# Designing a nanobody against a heavy metal-binding domain protein

The target is a heavy metal-binding domain-containing protein from Cellvibrionales.

Target sequence: MPFITDAQFADRTILRTIGVVQGSTVRSKSLPAELSSDHVTLPGAELVTFTADLSEARSQAVDRMKIQAFIQGANAVVSTHFNTSMIDLGATEILVYGTAVIVASPTI

Starting nanobody, numbered sequentially along the chain: QVQLQESGGGLVQAGGSLRLSCVASGRTSSDMITVWFRQAPGKERKFVAAIDRDYTIYAESVKGRFTISRDNAKNTVHLQMNSLKPEDTAVYYCHSGDDYTGDIYWGKGTQVTVSS

Co-folded model of the target and the binder:
């Protein structure tokens, strides 16, 4: 199921709007190995473990949104937005939402 | 062109188990959403379970009894159905969507009958 941040595809027509769909995940914060007392991190260096964890959390939230859209009979999601929020006890929510739609097959 | 074929349906006693398979042919494995629906005679089609990559969702009525899984090497999605009830009697359909094109595919269905 394709999803885009724009309201329209360049190569296909929206035939029907289904409605709002969303996916979320909540992750507890872990101390990245680069920040532990046993490691030395250069200023401005990438926190690789933290990057990987957040990338997986975003992918999980996207998959949850796409499954919700597919169950409702959509074949695409438009106007997709991401939100990252800190919640109680240092947990992080990744939220994604958009508009589930039915699109024609691409012309290309 | 993707074609879906369901198998593994049949007649089973209440409390029994069945394993459904949905085999995709015509392309190598890609990121596709696959959903199992079921439809009892004279009733609307209902969601059962879905899988996208490693993420799974279940209808409340099947949680703890059914397990959806994927075998990418065989382009196959399975639905393991345990502790079957007469209410699970339906034709089971697999339904997949292509992540790139948004093209939608349906299988022909497999009958599951659970007798008391």
């Amino acid at each position: 199921m394709p999803f885009i941040t724009d309201a329209q595809f360049a190569d296909r027509t929206i035939l029907r709007t289904i409605g709002v769909v969303q996916g979320s995940t909540v992750r507890s914060k872990s101390l990245p190995a680069e920040l532990s007392s046993d490691h030395v991190t250069l200023p401005g260096a990438e926190l690789v473990t933290f990057t990987a964890d957040l990338s997986e959390a975003r992918s999980q939230a996207v998959d949850r949104m796409k499954i919700q859209a597919f169950i409702q009979g959509a074949n695409a999601v438009v106007s997709t937005h991401f939100n990252t929020s800190m919640i109680d006890l240092g947990a992080t929510e990744i939220l994604v939402y958009g508009t589930a739609v039915i699109v024609a097959s691409p012309t290309i | 062109q993707v074609q879906l074929q369901e198998s593994g349906g049949g007649l089973v006693q209440a409390g029994g188990s069945l394993r459904l398979s949905c085999v995709a042919s015509g392309r190598t494995s890609s990121d596709m959403i696959t959903v199992w629906f079921r439809q009892a005679p004279g009733k609307e089609r209902k969601f059962v379970a879905a899988i996208d990559r490693d993420y799974t969702i279940y209808a409340e009525s099947v949680k703890g009894r059914f397990t959806i899984s994927r075998d990418n090497a065989k382009n196959t999605v399975h639905l393991q159905m345990n502790s079957l009830k007469p209410e699970d009697t339906a034709v089971y359909y697999c339904h997949s969507g292509d992540d790139y094109t948004g093209d939608i595919y349906w299988g022909k269905g497999t009958q599951v009958t659970v007798s008391s």

All structures and binding effects here come from computer prediction, not from laboratory measurement.

## CDR2, CDR3 and the target's helix

The first round tries A50S/I51D/D99V, and its predicted binding falls far below that of the starting design, our baseline. In the binder's CDR3, D99 forms a salt bridge with the target's K66 and a hydrogen bond to its M1 backbone. Valine's side chain can do neither. A50 and I51, in CDR2, only graze the target's I67. The variant has no reliable modelled placement, so the damage cannot be traced to one swap.

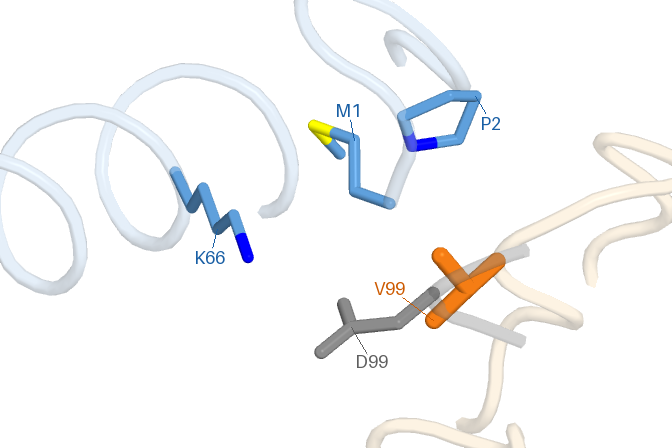
D99V near the target's M1, P2 and K66, with the old side chain gray, the new one orange and target residues blue. Only one of the repeated predictions is pictured each time, with dashes for its possible hydrogen bonds; the discussion ignores those that don't recur across predictions.

Next comes D52L/R53H, and the verdict is a large predicted gain. The binder's D52 pairs with the target's K66 but also sits close to D63, another negative charge. Leucine removes that repulsion and rests against D63, K66 and I67, which probably suits this partly greasy stretch of helix. At binder position 53, histidine trades arginine's salt bridge with D63 for a hydrogen bond. Both swaps enter the baseline.

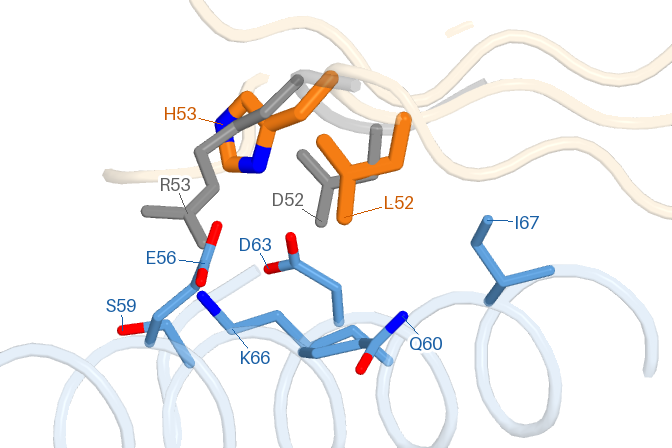
D52L and R53H beside the target's D63, K66 and I67.

With H95F/S96W, binding is predicted to worsen sharply. At the base of CDR3, phenylalanine meets the target's F70 just as histidine does, while tryptophan finds no stable contact where serine brushes that ring. The binder's L52 also loses the target's K66, and its I104 loses N75. The added bulk may disturb how the nanobody sits.

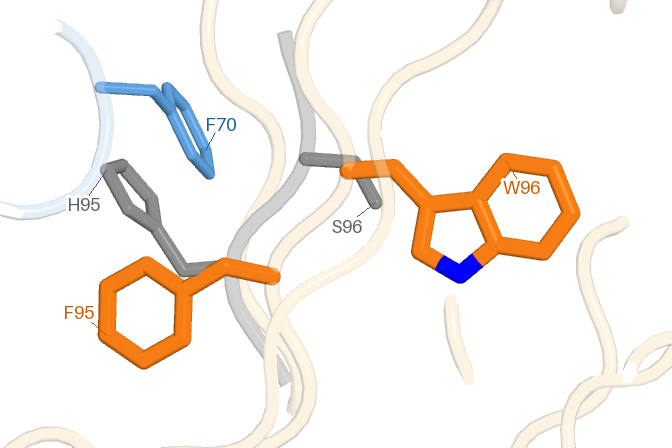
H95F and S96W next to the target's F70.

## The CDR2 tip and the acids E56 and D63

The Y55R/Y100H variant outperforms the baseline in predicted binding. At the tip of CDR2, Y55 lies against the target's R64 and I67. Arginine instead forms salt bridges with E56 and D63 and runs alongside Q60, a natural fit for an acidic patch. Binder position 100 only skims the target's M1 and P2 with either side chain, so R55 is the likelier contributor. Both swaps carry forward.

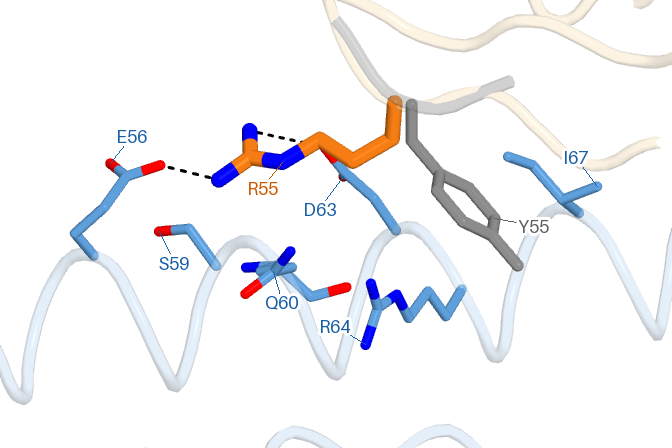
Y55R among the target's E56, Q60, D63, R64 and I67.

For R55Y/D99T/I104V, the verdict is a large predicted loss. Tyrosine returns to the target's R64 and I67, giving up both salt bridges. In CDR3, T99 keeps a backbone hydrogen bond with the target's M1 but loses the K66 salt bridge, and the shorter V104 reaches F70 but no longer N75. Losing three charge pairs at once is a plausible cause.

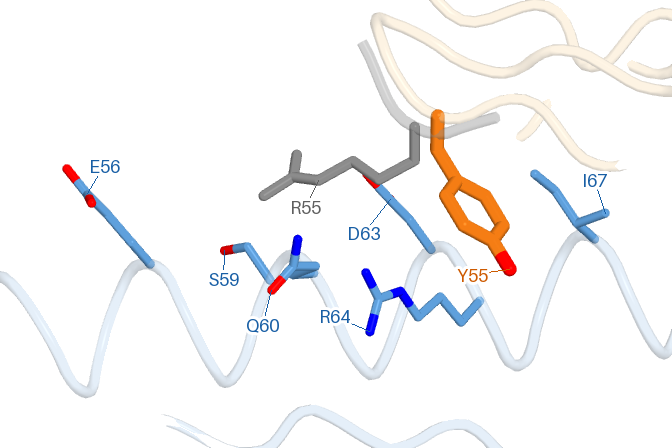
R55Y with the target's E56, D63, R64 and I67.

Modelled binding worsens with R55Q/D99L. Glutamine hydrogen-bonds to the target's Q60 and R64, and leucine lies against M1 and K66, so both stay engaged. Neither is charged, however, and the same three salt bridges disappear. Neutral contacts seem an incomplete substitute here.

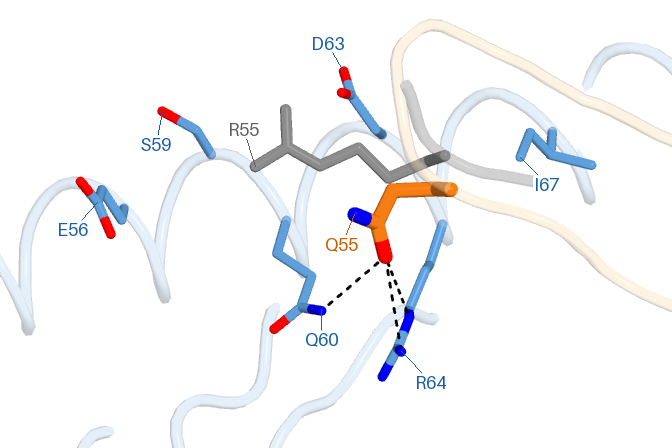
R55Q near the target's E56, Q60, D63 and R64.

The R55L/D98Y/I104L variant is also expected to bind less well than the baseline. Leucine at binder position 55 touches the target's D63, R64 and I67 but offers the acids no charge. Y98 preserves the backbone hydrogen bond to the target's M1, and L104 still meets F70 and N75. With those contacts intact, suspicion falls mainly on the missing arginine.

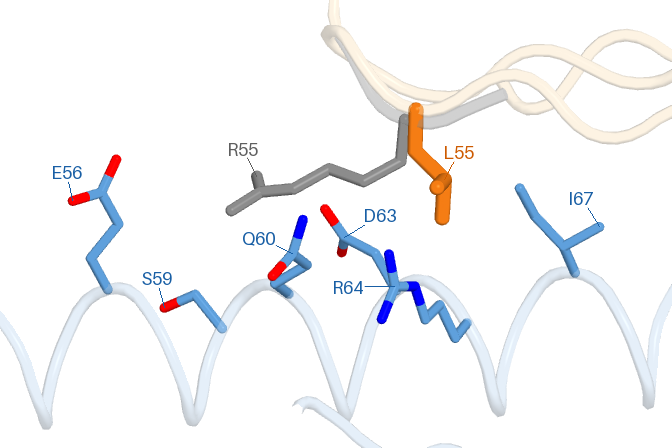
R55L against the target's D63, R64 and I67.

## The surface from K66 to F70

L52V/S96Q/G97A comes out as a predicted loss. Valine is shorter than leucine, and at binder position 52 it keeps the target's D63 and I67 but drops K66. In CDR3, A97 gains contact with the target's F70, while Q96 remains at its fringe. The reduced reach at 52 may outweigh what alanine adds.

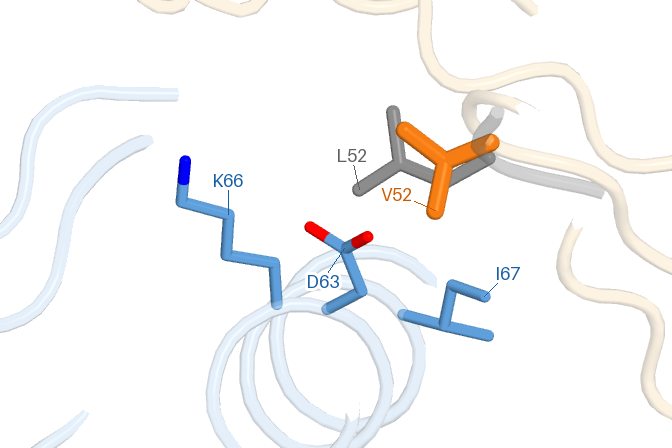
L52V beside the target's D63, K66 and I67.

With V35H/G97I, computed binding worsens. Isoleucine fills space that glycine leaves open, meeting the target's M1, F70 and N75, although the binder's I104 loses N75. In CDR1, V35 touches both F70 and I71 of the target, whereas histidine keeps only F70. A polar ring may fit poorly on this hydrophobic patch, masking any benefit at 97.

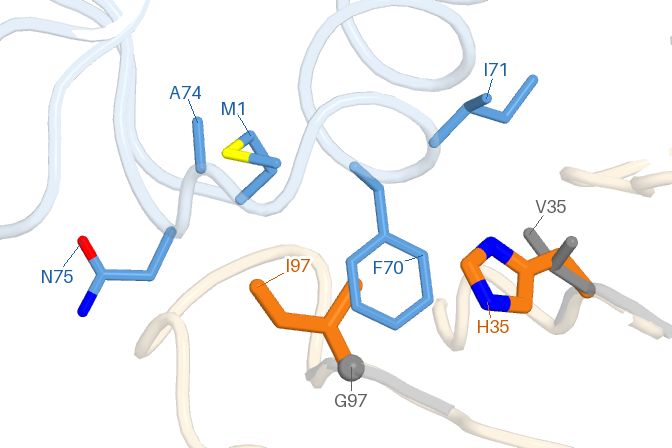
G97I and V35H around the target's M1, F70, I71 and N75.

## CDR3 and the target's N-terminus

The D99T/H100R/I104V variant falls well short of the baseline in predicted binding. T99 gives up the salt bridge to the target's K66 and the side-chain hydrogen bond to M1, V104 loses N75, and R100 merely brushes M1. Backbone hydrogen bonds also vanish between binder D98 and target M1, and between binder T101 and target R12. The whole loop appears to loosen its hold.

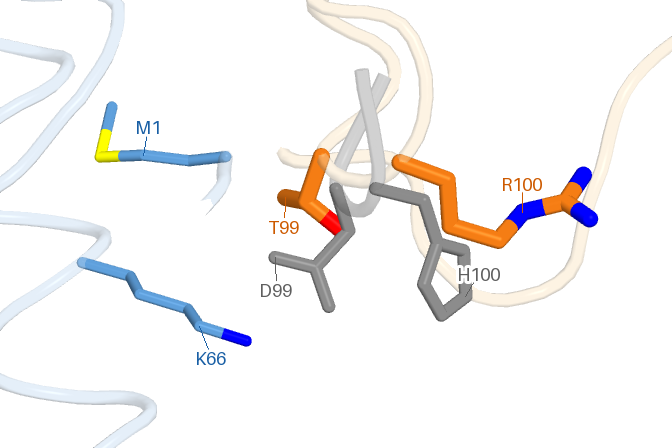
D99T and H100R near the target's M1 and K66.

The verdict on D99T/G102A is a predicted loss. A102 adds contact with the target's N75, including a backbone hydrogen bond, but the binder's I104 loses that residue and T101 shifts its hydrogen bond from the target's R12 to M1. These changes look like an even trade, leaving T99's missing salt bridge with K66 as the likeliest cost.

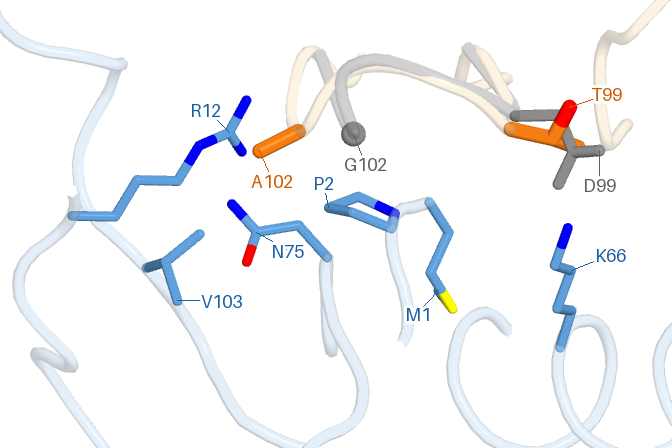
D99T and G102A with the target's M1, R12, K66 and N75.

## The patch around I67 and F70

Binding is expected to worsen with V35I/S96T/H100G. I35 meets the target's F70 and I71 just as valine does, T96 stays at the edge of F70, and G100 remains marginal to M1 and P2. The contacts do not explain this result.

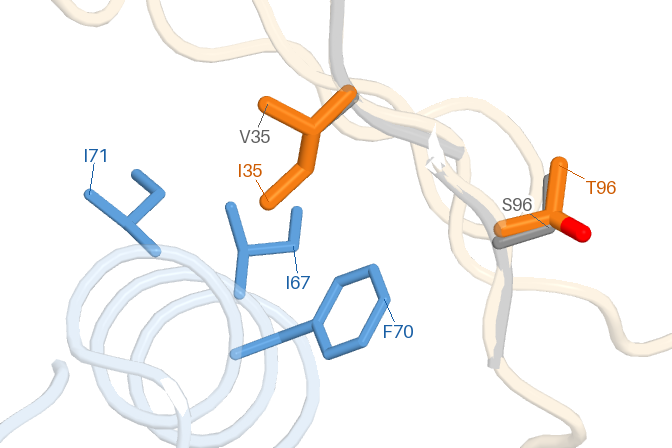
V35I and S96T near the target's I67, F70 and I71.

The L52G/I104V variant underperforms the baseline by a wide margin in the prediction, and it cannot be placed on the target with confidence. Glycine removes the side chain that covers the target's D63, K66 and I67, while valine shortens the one that spans F70 and N75. Thinning two separate contact points may leave too little to seat the binder.

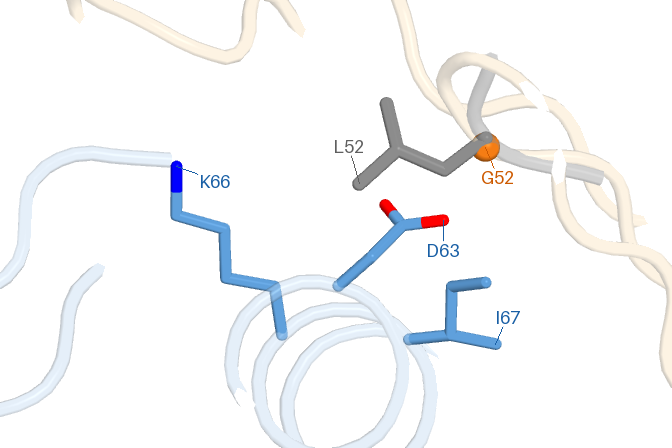
L52G beside the target's D63, K66 and I67.

H53R/S96R/G97L registers as a predicted gain. Leucine reaches the target's M1, F70 and N75 from a spot where glycine hardly makes contact. Isoleucine reaches the same three in the V35H/G97I round, but this time the binder keeps V35, and its I104 holds on to N75. R53 restores the salt bridge to the target's D63, despite sitting near the positive K66, and R96 only grazes F70. The filled space and the extra charge pair may both help. All three swaps join the baseline.

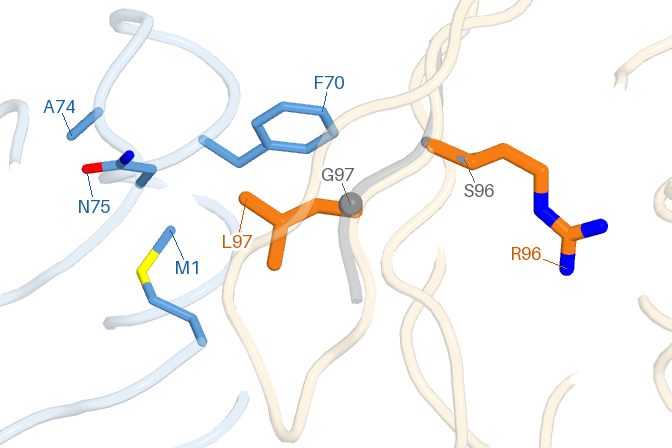
G97L and S96R near the target's M1, F70, A74 and N75.

## The charged residues of CDR2 and CDR3

Predicted binding drops steeply with R53L/D98K, and no trustworthy pose emerges. Arginine and histidine at binder position 53 each make a polar bond to the target's D63, which leucine's side chain cannot. D98 bonds to the target's M1 through its backbone, but lysine reverses the charge there. Either swap could be responsible.

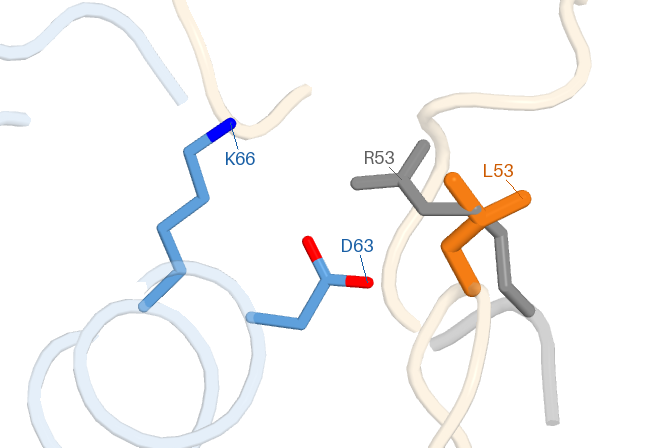
R53L, with the variant laid onto the earlier design's pose, near the target's D63 and K66.

The R55F/T101R variant is modelled to bind far less well than the baseline. Like tyrosine, phenylalanine settles against the target's R64 and I67 and abandons the salt bridges with E56 and D63. R101 retains the backbone hydrogen bond to the target's R12, so the visible loss is at 55, although placing one arginine near another could also hurt.

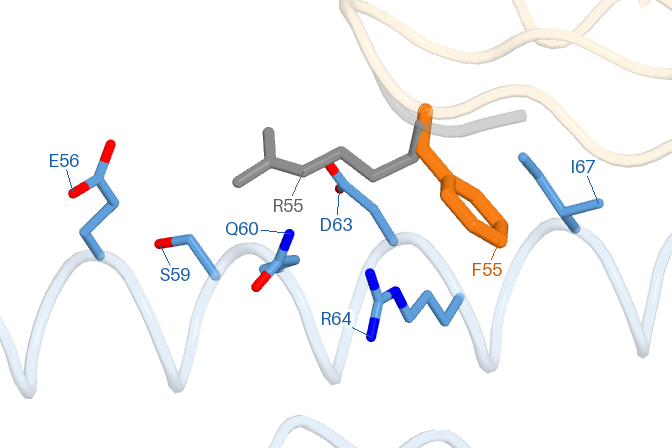
R55F among the target's E56, D63, R64 and I67.

For R55Y/D99T/G102A, the verdict is a large predicted loss. A102 gains contact with the target's P2 and N75, and T99 removes a negative charge near D63. Against that, Y55 and T99 forfeit the salt bridges to the target's E56, D63 and K66. D99T/G102A alone costs less on an earlier baseline, which suggests that losing R55 adds to the damage.

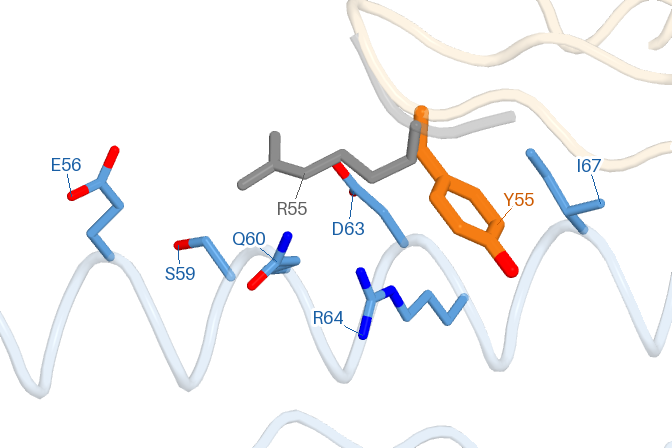
R55Y with the target's E56, D63, R64 and I67.

## What this target wants from a binder

The best design is the baseline set by H53R/S96R/G97L. It differs from the start by D52L/Y55R/S96R/G97L/Y100H, has a confidently modelled interface, and is predicted to bind far better.

Final sequence: QVQLQESGGGLVQAGGSLRLSCVASGRTSSDMITVWFRQAPGKERKFVAAILRDRTIYAESVKGRFTISRDNAKNTVHLQMNSLKPEDTAVYYCHRLDDHTGDIYWGKGTQVTVSS

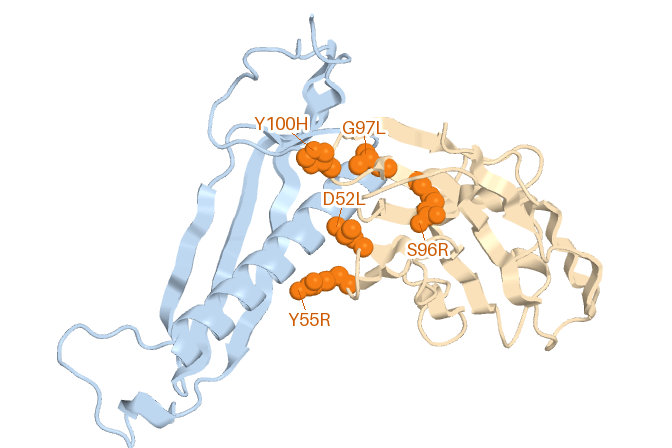
The final complex, with the target pale blue, the binder pale orange and side chains that differ from the start as orange spheres.

Every round combines swaps, so preferences at single positions are inferences. The predictions favor matched charges along the target's helix: binder R55 for E56 and D63, R53 for D63 (histidine also serves), and D99 for K66. Between those target charges, they favor a neutral leucine at binder position 52, long enough to cover D63, K66 and I67.

Around the target's I67, F70 and I71, the favored surface is mostly hydrophobic, built from the binder's I33, V35, F47, I57, L97 and I104, with H95 also against F70. CDR3 completes the interface with backbone hydrogen bonds from D98 and D99 to the target's M1, and from T101 to R12. Binder positions 96 and 100 make little direct contact.

The predictions disfavor designs that replace R55 or D99 with neutral residues, shorten L52 or I104, put histidine at 35, pair R53L with D98K, or crowd positions 95 and 96 with large aromatic rings. New contacts elsewhere do not make up for lost salt bridges at 55 or 99 in any variant tried.